Interviewer: The target is UPF0102 protein A3D77_06570 from Candidatus Gottesmanbacteria: MNSPLLPHNLNLGSIGEEIASSYLQKKGFHIIDKNFRIRGGEIDLIGIWGKILIFIEVKTRIGDTFGPPEEAIDKRKLYHVTKSAEYYKLLHPHLPDTMRIDAVCISLKNDLTLEYINHYENVTG

The starting nanobody is: QVQLQESGGGLVQAGGSLRLSCAVSGISSSIDVAYWYRQAPGKQRELVAIIFGSGRRGYADSAKGRFTISRDNTKNTVYLQMDNLKPEDTAVYYCNAFDFISSYWGQGTQVTVSS

Predicted complex (target, then binder):
Amino acid sequence: MNSPLLPHNLNLGSIGEEIASSYLQKKGFHIIDKNFRIRGGEIDLIGIWGKILIFIEVKTRIGDTFGPPEEAIDKRKLYHVTKSAEYYKLLHPHLPDTMRIDAVCISLKNDLTLEYINHYENVTG
Amino acid sequence: QVQLQESGGGLVQAGGSLRLSCAVSGISSSIDVAYWYRQAPGKQRELVAIIFGSGRRGYADSAKGRFTISRDNTKNTVYLQMDNLKPEDTAVYYCNAFDFISSYWGQGTQVTVSS
């Protein structure tokens, strides 16, 4: 049972981020940044919806091993995303003060075609 | 209903070129993600190329440098330009596209590369 071969120059994370970005843009999000990194954390996608600054965690899985969405959303990871989001806002004070962390969960079949995509708003509460 | 139709396959000598087309009809919005796959006799279907809504592209190692995926959103058509073809490229080539609701396959087009 071998994992599917990924395209040259693409890993599963980047495939998921491309799919999530296109999906969110169709929902009316304006994606303004990707792969923001600081020591101790990173944010996969950053966007604006109306007057809300939204930080997005993207989770991508291949095959039949995808668990419930709550299991894909790690509280330890969300803590680090929250800290990275606070720092991002500090660096960009002109962006909206209302902030939110969302998750996008993507399940791909073994041939990398889409099985499903789910968007979970405000996963930190 | 959404339909995908591949065309452009055929018999070609090694070193030659072919351009495959995948025309998408019945779709209510533009194509977001599109793929080309191939399956040779006795082998598993393998990804050849992918193109995202952003225009970013990815290629299997066997295709890189020889094949180019592209799209024309005004015609809802995805292309695979195949250059410097080799006998090992002989396969049925399939396109796949999805619109975040469903994924759609074509029926395939045969490419045969003679030595």

Where do they meet?

Designer: Along the target's helical stretch from Ser14 to Lys26, its N-terminal loop around His8, and its loop from Asp111 to Leu114. Numbering is sequential along each chain. All structures and binding changes here are computed, and none has been checked experimentally.

Interviewer: What does the nanobody candidate Gly53Glu/Ser102Thr/Ser103His do?

Designer: It outperforms the start in silico and becomes the baseline. In CDR3, Ser103 only grazes target Thr113, whereas the larger His103 rests against Thr113 and Leu114 and hydrogen-bonds to the Leu114 backbone. Glu53 in CDR2 brushes target Ser22 and Gln25, and Thr102 makes no lasting contact. Histidine's reach plausibly helps, but no mutation is isolated.

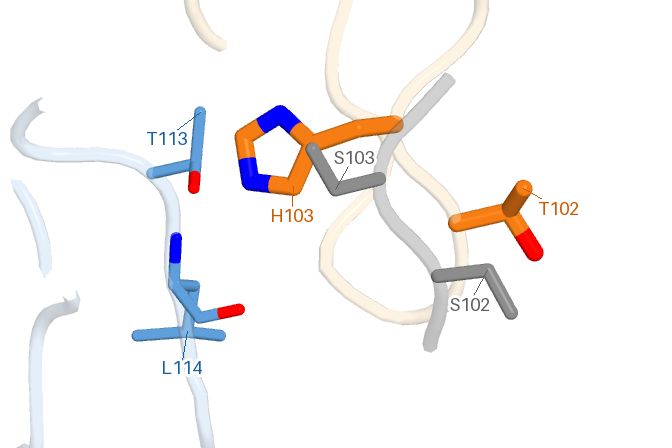
Ser103His and Ser102Thr near target Thr113 and Leu114, with old side chains gray, new ones orange and target residues blue. These views use one predicted model apiece and draw its polar contacts as dashes; the description keeps to bonds found in a majority of the models.

Interviewer: And Val33Ala/Asp99Leu/Ile101Pro?

Designer: It is predicted to bind better, so all three carry forward. None of these CDR1 and CDR3 positions steadily touches the target, before or after. Nearby, binder Ser30 gains a backbone hydrogen bond to target Lys26, and Asp32 engages target Ser22, although Arg56 loses its salt bridge to target Glu18. The benefit may come indirectly, through loop shape.

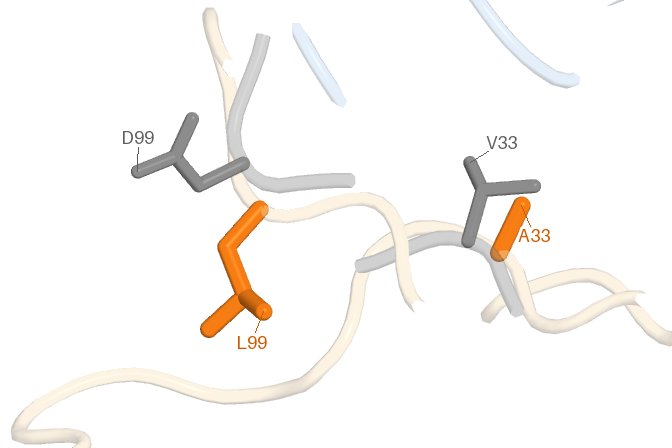
Asp99Leu and Val33Ala, with no target residue close enough to draw.

Interviewer: What about Phe52His in CDR2?

Designer: It underperforms badly in silico, with no reliable binding arrangement. Phe52 lies against target Leu10, Ile15 and Glu18. Histidine keeps a ring but is smaller and more polar, which probably suits this largely greasy patch poorly.

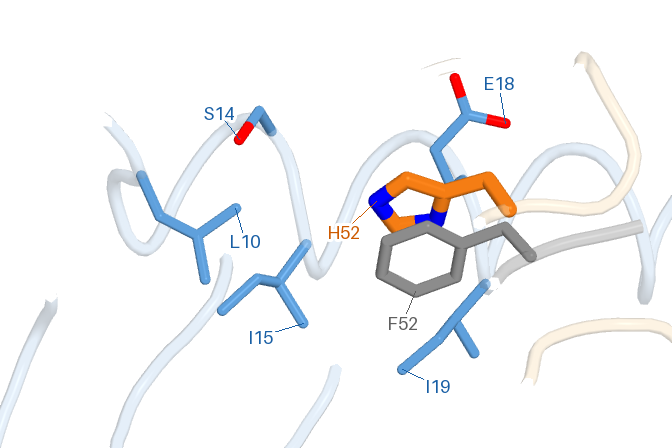
Phe52His among target Leu10, Ile15, Glu18 and Ile19.

Interviewer: How does Asp32Glu/Tyr35Arg/Phe98Tyr fare?

Designer: It is predicted to bind much worse. Glu32 keeps the salt bridge to target Lys26 but loses Ser22, and binder Ser29 and Ser30 lose their hydrogen bonds to Lys26. Arg35 still bonds to the target's Leu112 backbone, and Tyr98 still meets target Leu114. The longer acid may unsettle CDR1, though the other mutations could contribute.

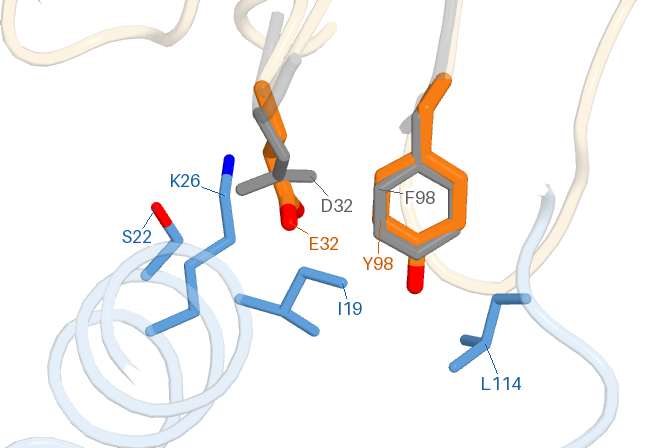
Asp32Glu and Phe98Tyr with target Ile19, Ser22, Lys26 and Leu114.

Interviewer: And Ser30Thr/Arg57Thr/His103Asn?

Designer: It ties in silico, so the baseline stays. Thr30 keeps the backbone bond to target Lys26, and position 57 still just skims target Leu10. Asn103 retains the bond to the target's Leu114 backbone while giving up the packing there. Binder Tyr35 gains contact with target Leu112 and Thr113, perhaps compensating.

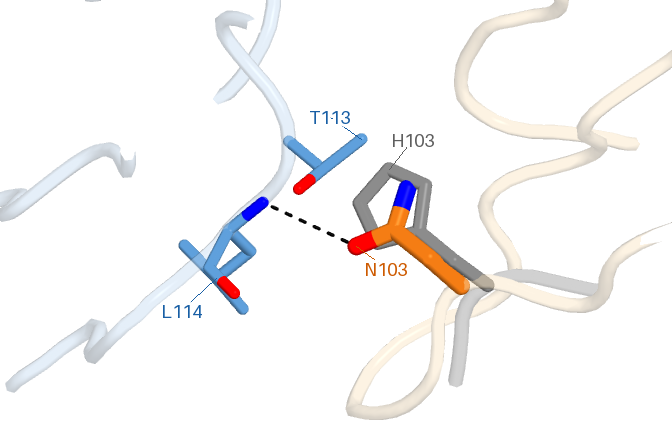
His103Asn beside target Thr113 and Leu114.

Interviewer: What happens with Arg56Lys/Phe100Asp/His103Asn?

Designer: Predicted binding is worse. Lys56 keeps arginine's contacts with target Leu10 and Glu18, and Asn103 behaves as before. Phe100 in CDR3 covers target Tyr23, Leu114 and Ile117, while Asp100 reaches only Tyr23. A small charged group on that hydrophobic surface is the likeliest cost.

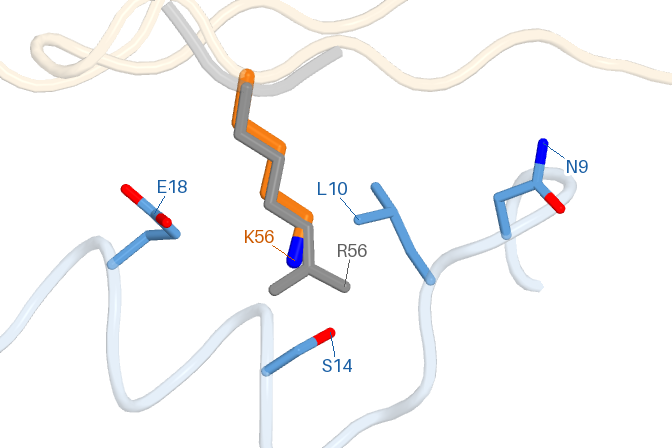
Arg56Lys near target Asn9, Leu10, Ser14 and Glu18.

Interviewer: And Ser29Gly/Asp32Gly/Phe52Arg?

Designer: It falls far below the baseline in silico, and its placement is uncertain. The glycines remove side chains that bond to target Lys26 and Ser22, while arginine brings charge to the patch at target Leu10 and Ile15. Either could be damaging.

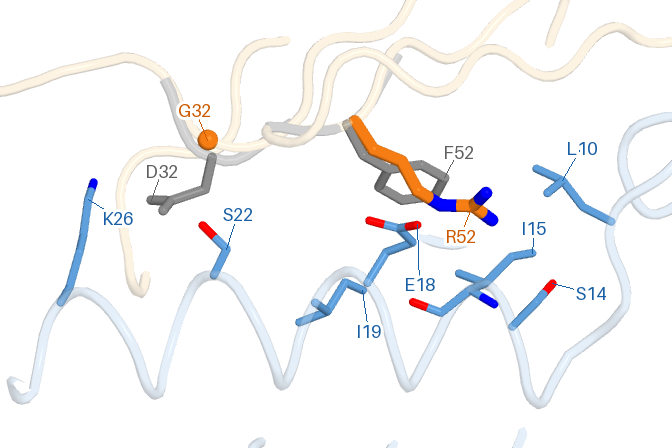
Phe52Arg and Asp32Gly laid onto the baseline's pose, with target Leu10, Ile15, Glu18, Ser22 and Lys26.

Interviewer: What does Phe98Leu do alone?

Designer: It outperforms the baseline in silico and replaces it. Leucine keeps this CDR3 position's contact with target Leu114, and binder Phe100 now also reaches target Ile19. Binder Arg57 and Tyr59 gain backbone bonds to target Asn9, while Lys64 loses its bond to target His8. A smaller hydrophobic side chain may let the neighboring ring settle more fully.

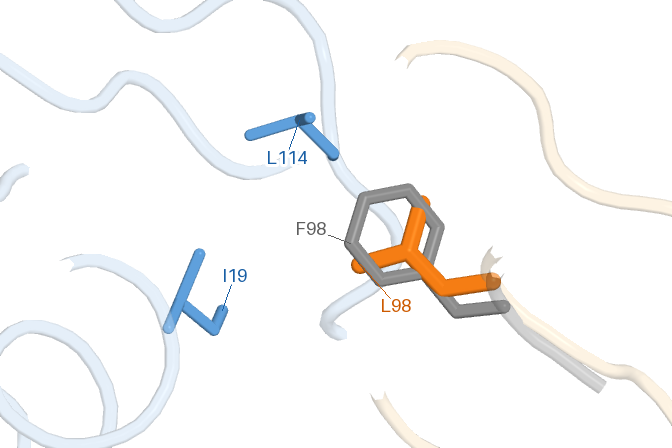
Phe98Leu beside target Ile19 and Leu114.

Interviewer: And Phe52Val?

Designer: It is predicted to bind far worse. Valine touches target Glu18 but no longer Leu10 or Ile15, and binder Glu53, Arg56 and Arg57 each lose a contact. Hydrophobic character apparently needs enough reach here.

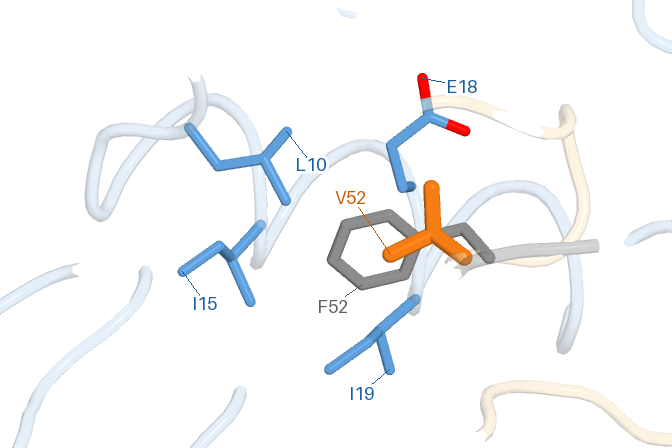
Phe52Val with target Leu10, Ile15, Glu18 and Ile19.

Interviewer: How about Ser29Gly/Phe52Asn/Leu99Ile?

Designer: It underperforms heavily in silico and yields no trustworthy complex. Gly29 lacks the hydroxyl that bonds to target Lys26, which Leu99 only brushes. Small, polar Asn52 is a strong suspect, given the single mutations there.

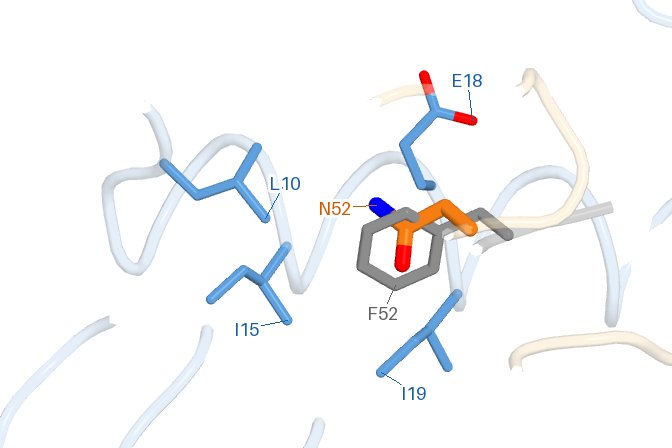
Phe52Asn with target Leu10, Ile15, Glu18 and Ile19.

Interviewer: And Ser29Thr/Tyr35Val/Leu98Ile?

Designer: Predicted binding is much worse, with no dependable pose to inspect. The baseline residues contact target Lys26, Leu112 and Leu114, respectively. Valine cannot supply tyrosine's hydrogen bond, and all three replacements branch close to the backbone, which might hinder the fit. The cause remains unresolved.

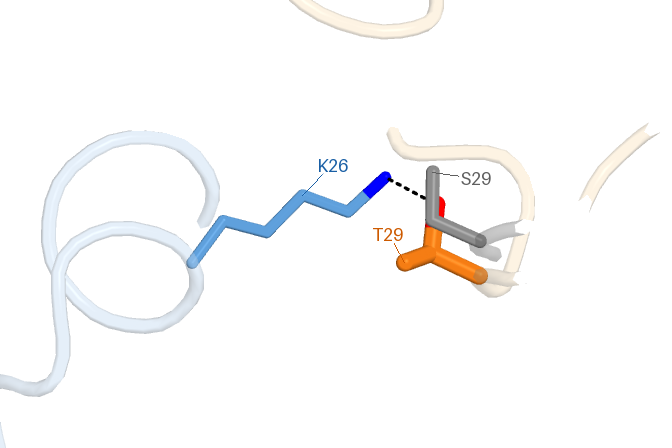
Ser29Thr beside target Lys26.

Interviewer: What about Glu53Asn?

Designer: It is predicted to bind about equally, so Glu53 stays. The glutamate's hydrogen bond to target Gln25 gives way to glancing contact with Ser22 and Gln25, suggesting that this bond contributes little.

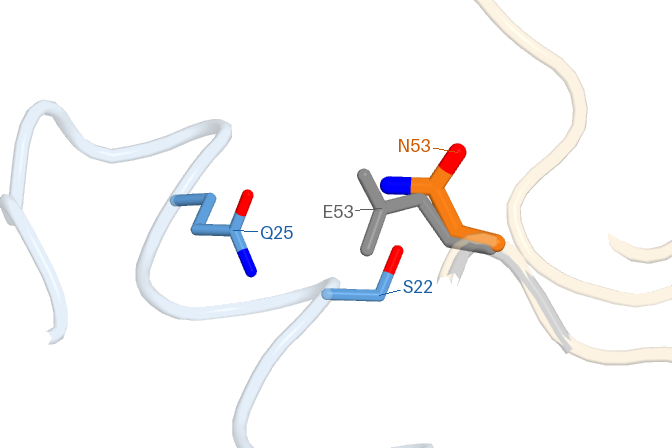
Glu53Asn near target Ser22 and Gln25.

Interviewer: And Glu53Gly/Arg56Lys/Phe100Arg?

Designer: It underperforms by a wide margin in silico. Gly53 loses target Gln25, while Lys56 adds a salt bridge to target Glu18. Arg100 meets target Tyr23 and Lys26 but abandons Ile19, Ser22, Leu114 and Ile117. That lost hydrophobic cover probably outweighs the new charge pair.

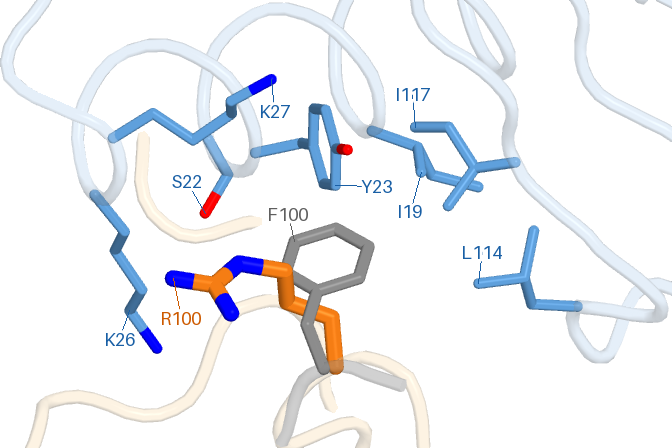
Phe100Arg with target Ile19, Tyr23, Lys26, Leu114 and Ile117.

Interviewer: How does Asp32Tyr/Phe52Glu/Ser54Asn compare?

Designer: It is predicted to bind far worse, and its docking is unreliable. Tyr32 removes the charge that pairs with target Lys26. Glu52 would put an acid beside target Glu18, and Asn54 replaces a serine that bonds to that same residue. Their effects cannot be separated.

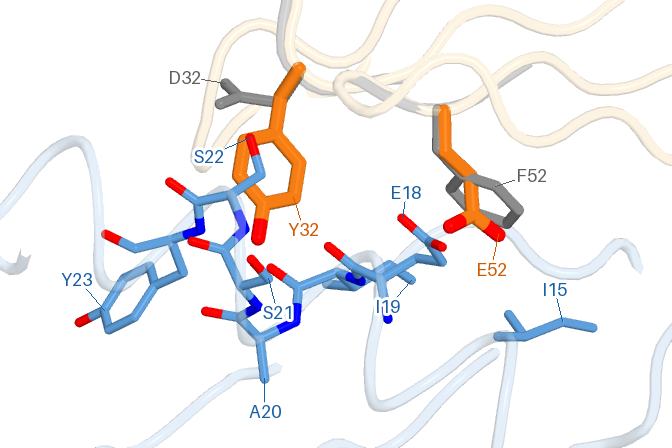
Phe52Glu and Asp32Tyr laid onto the baseline's pose, with target Ile15, Glu18, Ile19, Ser22 and Tyr23.

Interviewer: And Tyr35Arg/Arg56Tyr/Phe100Ile?

Designer: In silico, it underperforms severely. Arg35 retains the bond to the target's Leu112 backbone, and Tyr56 keeps target Leu10 and Glu18 while bonding to the Asn9 backbone. However, binder Arg57 and Tyr59 lose their bonds to Asn9, and Ile100 holds only target Tyr23 and Leu114. Isoleucine may be too compact to replace the ring.

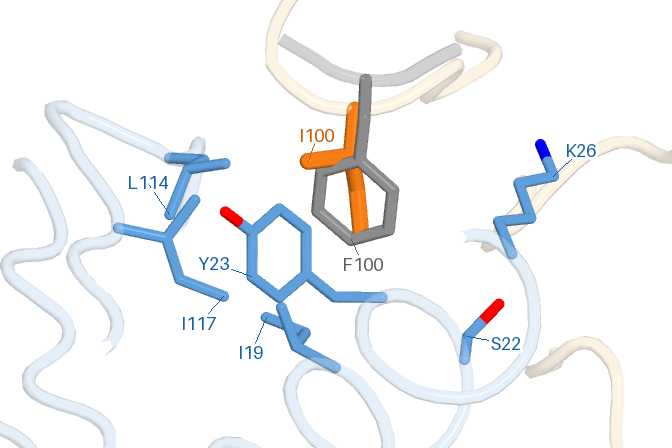
Phe100Ile with target Ile19, Ser22, Tyr23, Leu114 and Ile117.

Interviewer: What does Phe52Ser do?

Designer: It is predicted to bind much worse. Serine gains a hydrogen bond to target Glu18 but leaves Leu10 and Ile15 uncovered. One polar bond seems a poor exchange for broad nonpolar contact.

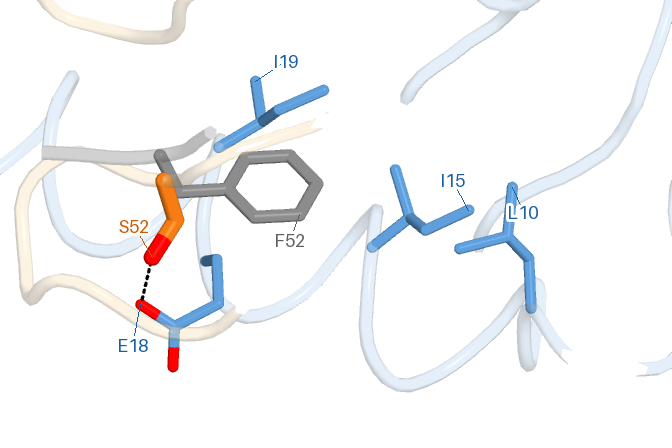
Phe52Ser with target Leu10, Ile15, Glu18 and Ile19.

Interviewer: And Ser29Arg/Tyr35Arg/Tyr59Ser?

Designer: It underperforms sharply in silico. Arg29 replaces a hydrogen bond to target Lys26 with a nearby positive charge, which likely repels it, though binder Glu53 gains a salt bridge there. Ser59 keeps the backbone bond to target His8 but loses Asn9. Arg35 again retains its bond to target Leu112 and, never appearing alone, cannot be singled out.

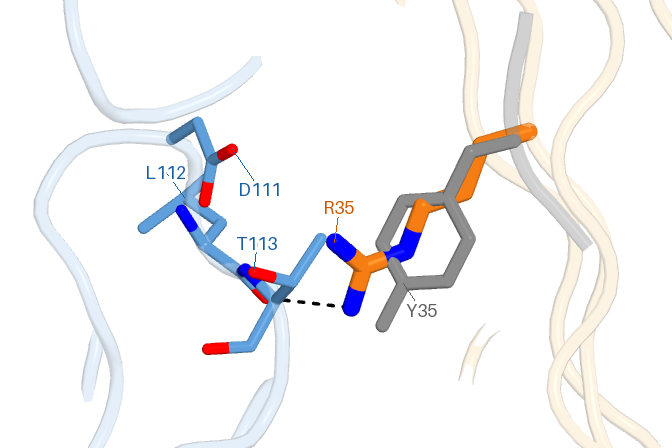
Tyr35Arg beside target Asp111, Leu112 and Thr113.

Interviewer: Which design comes out best overall?

Designer: The one combining Gly53Glu/Ser102Thr/Ser103His, Val33Ala/Asp99Leu/Ile101Pro and Phe98Leu. It is predicted to bind far better than the start, with a confidently modelled interface: QVQLQESGGGLVQAGGSLRLSCAVSGISSSIDAAYWYRQAPGKQRELVAIIFESGRRGYADSAKGRFTISRDNTKNTVYLQMDNLKPEDTAVYYCNALLFPTHYWGQGTQVTVSS

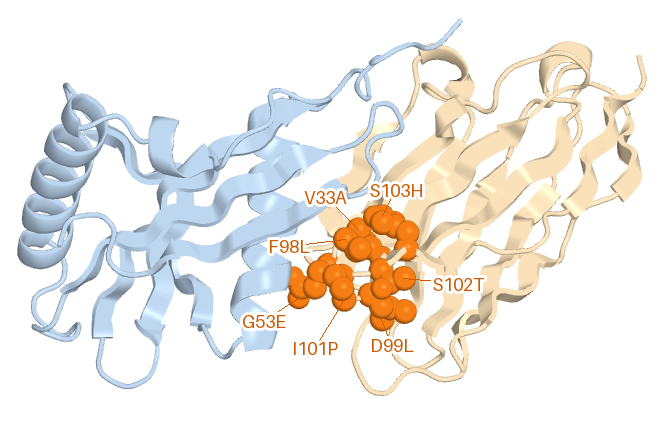
The final complex, with the target pale blue, the binder pale orange and side chains that differ from the start as orange spheres.

Interviewer: So what does this target want from a binder?

Designer: The predictions favor two broad hydrophobic rings: binder Phe52 against target Leu10 and Ile15, and Phe100 across target Ile19, Tyr23, Leu114 and Ile117, with the smaller Leu98 alongside. The evidence is firmest at position 52, which is also mutated alone.

Around these, they favor a short acid at binder position 32 and a small hydroxyl at 29 facing target Lys26, plus hydrogen bonds from binder Tyr35 and position 103 to the target's Leu112 and Leu114 backbone. Position 53 tolerates asparagine. They disfavor shrinking or charging either ring and, more tentatively, placing positive charge beside target Lys26.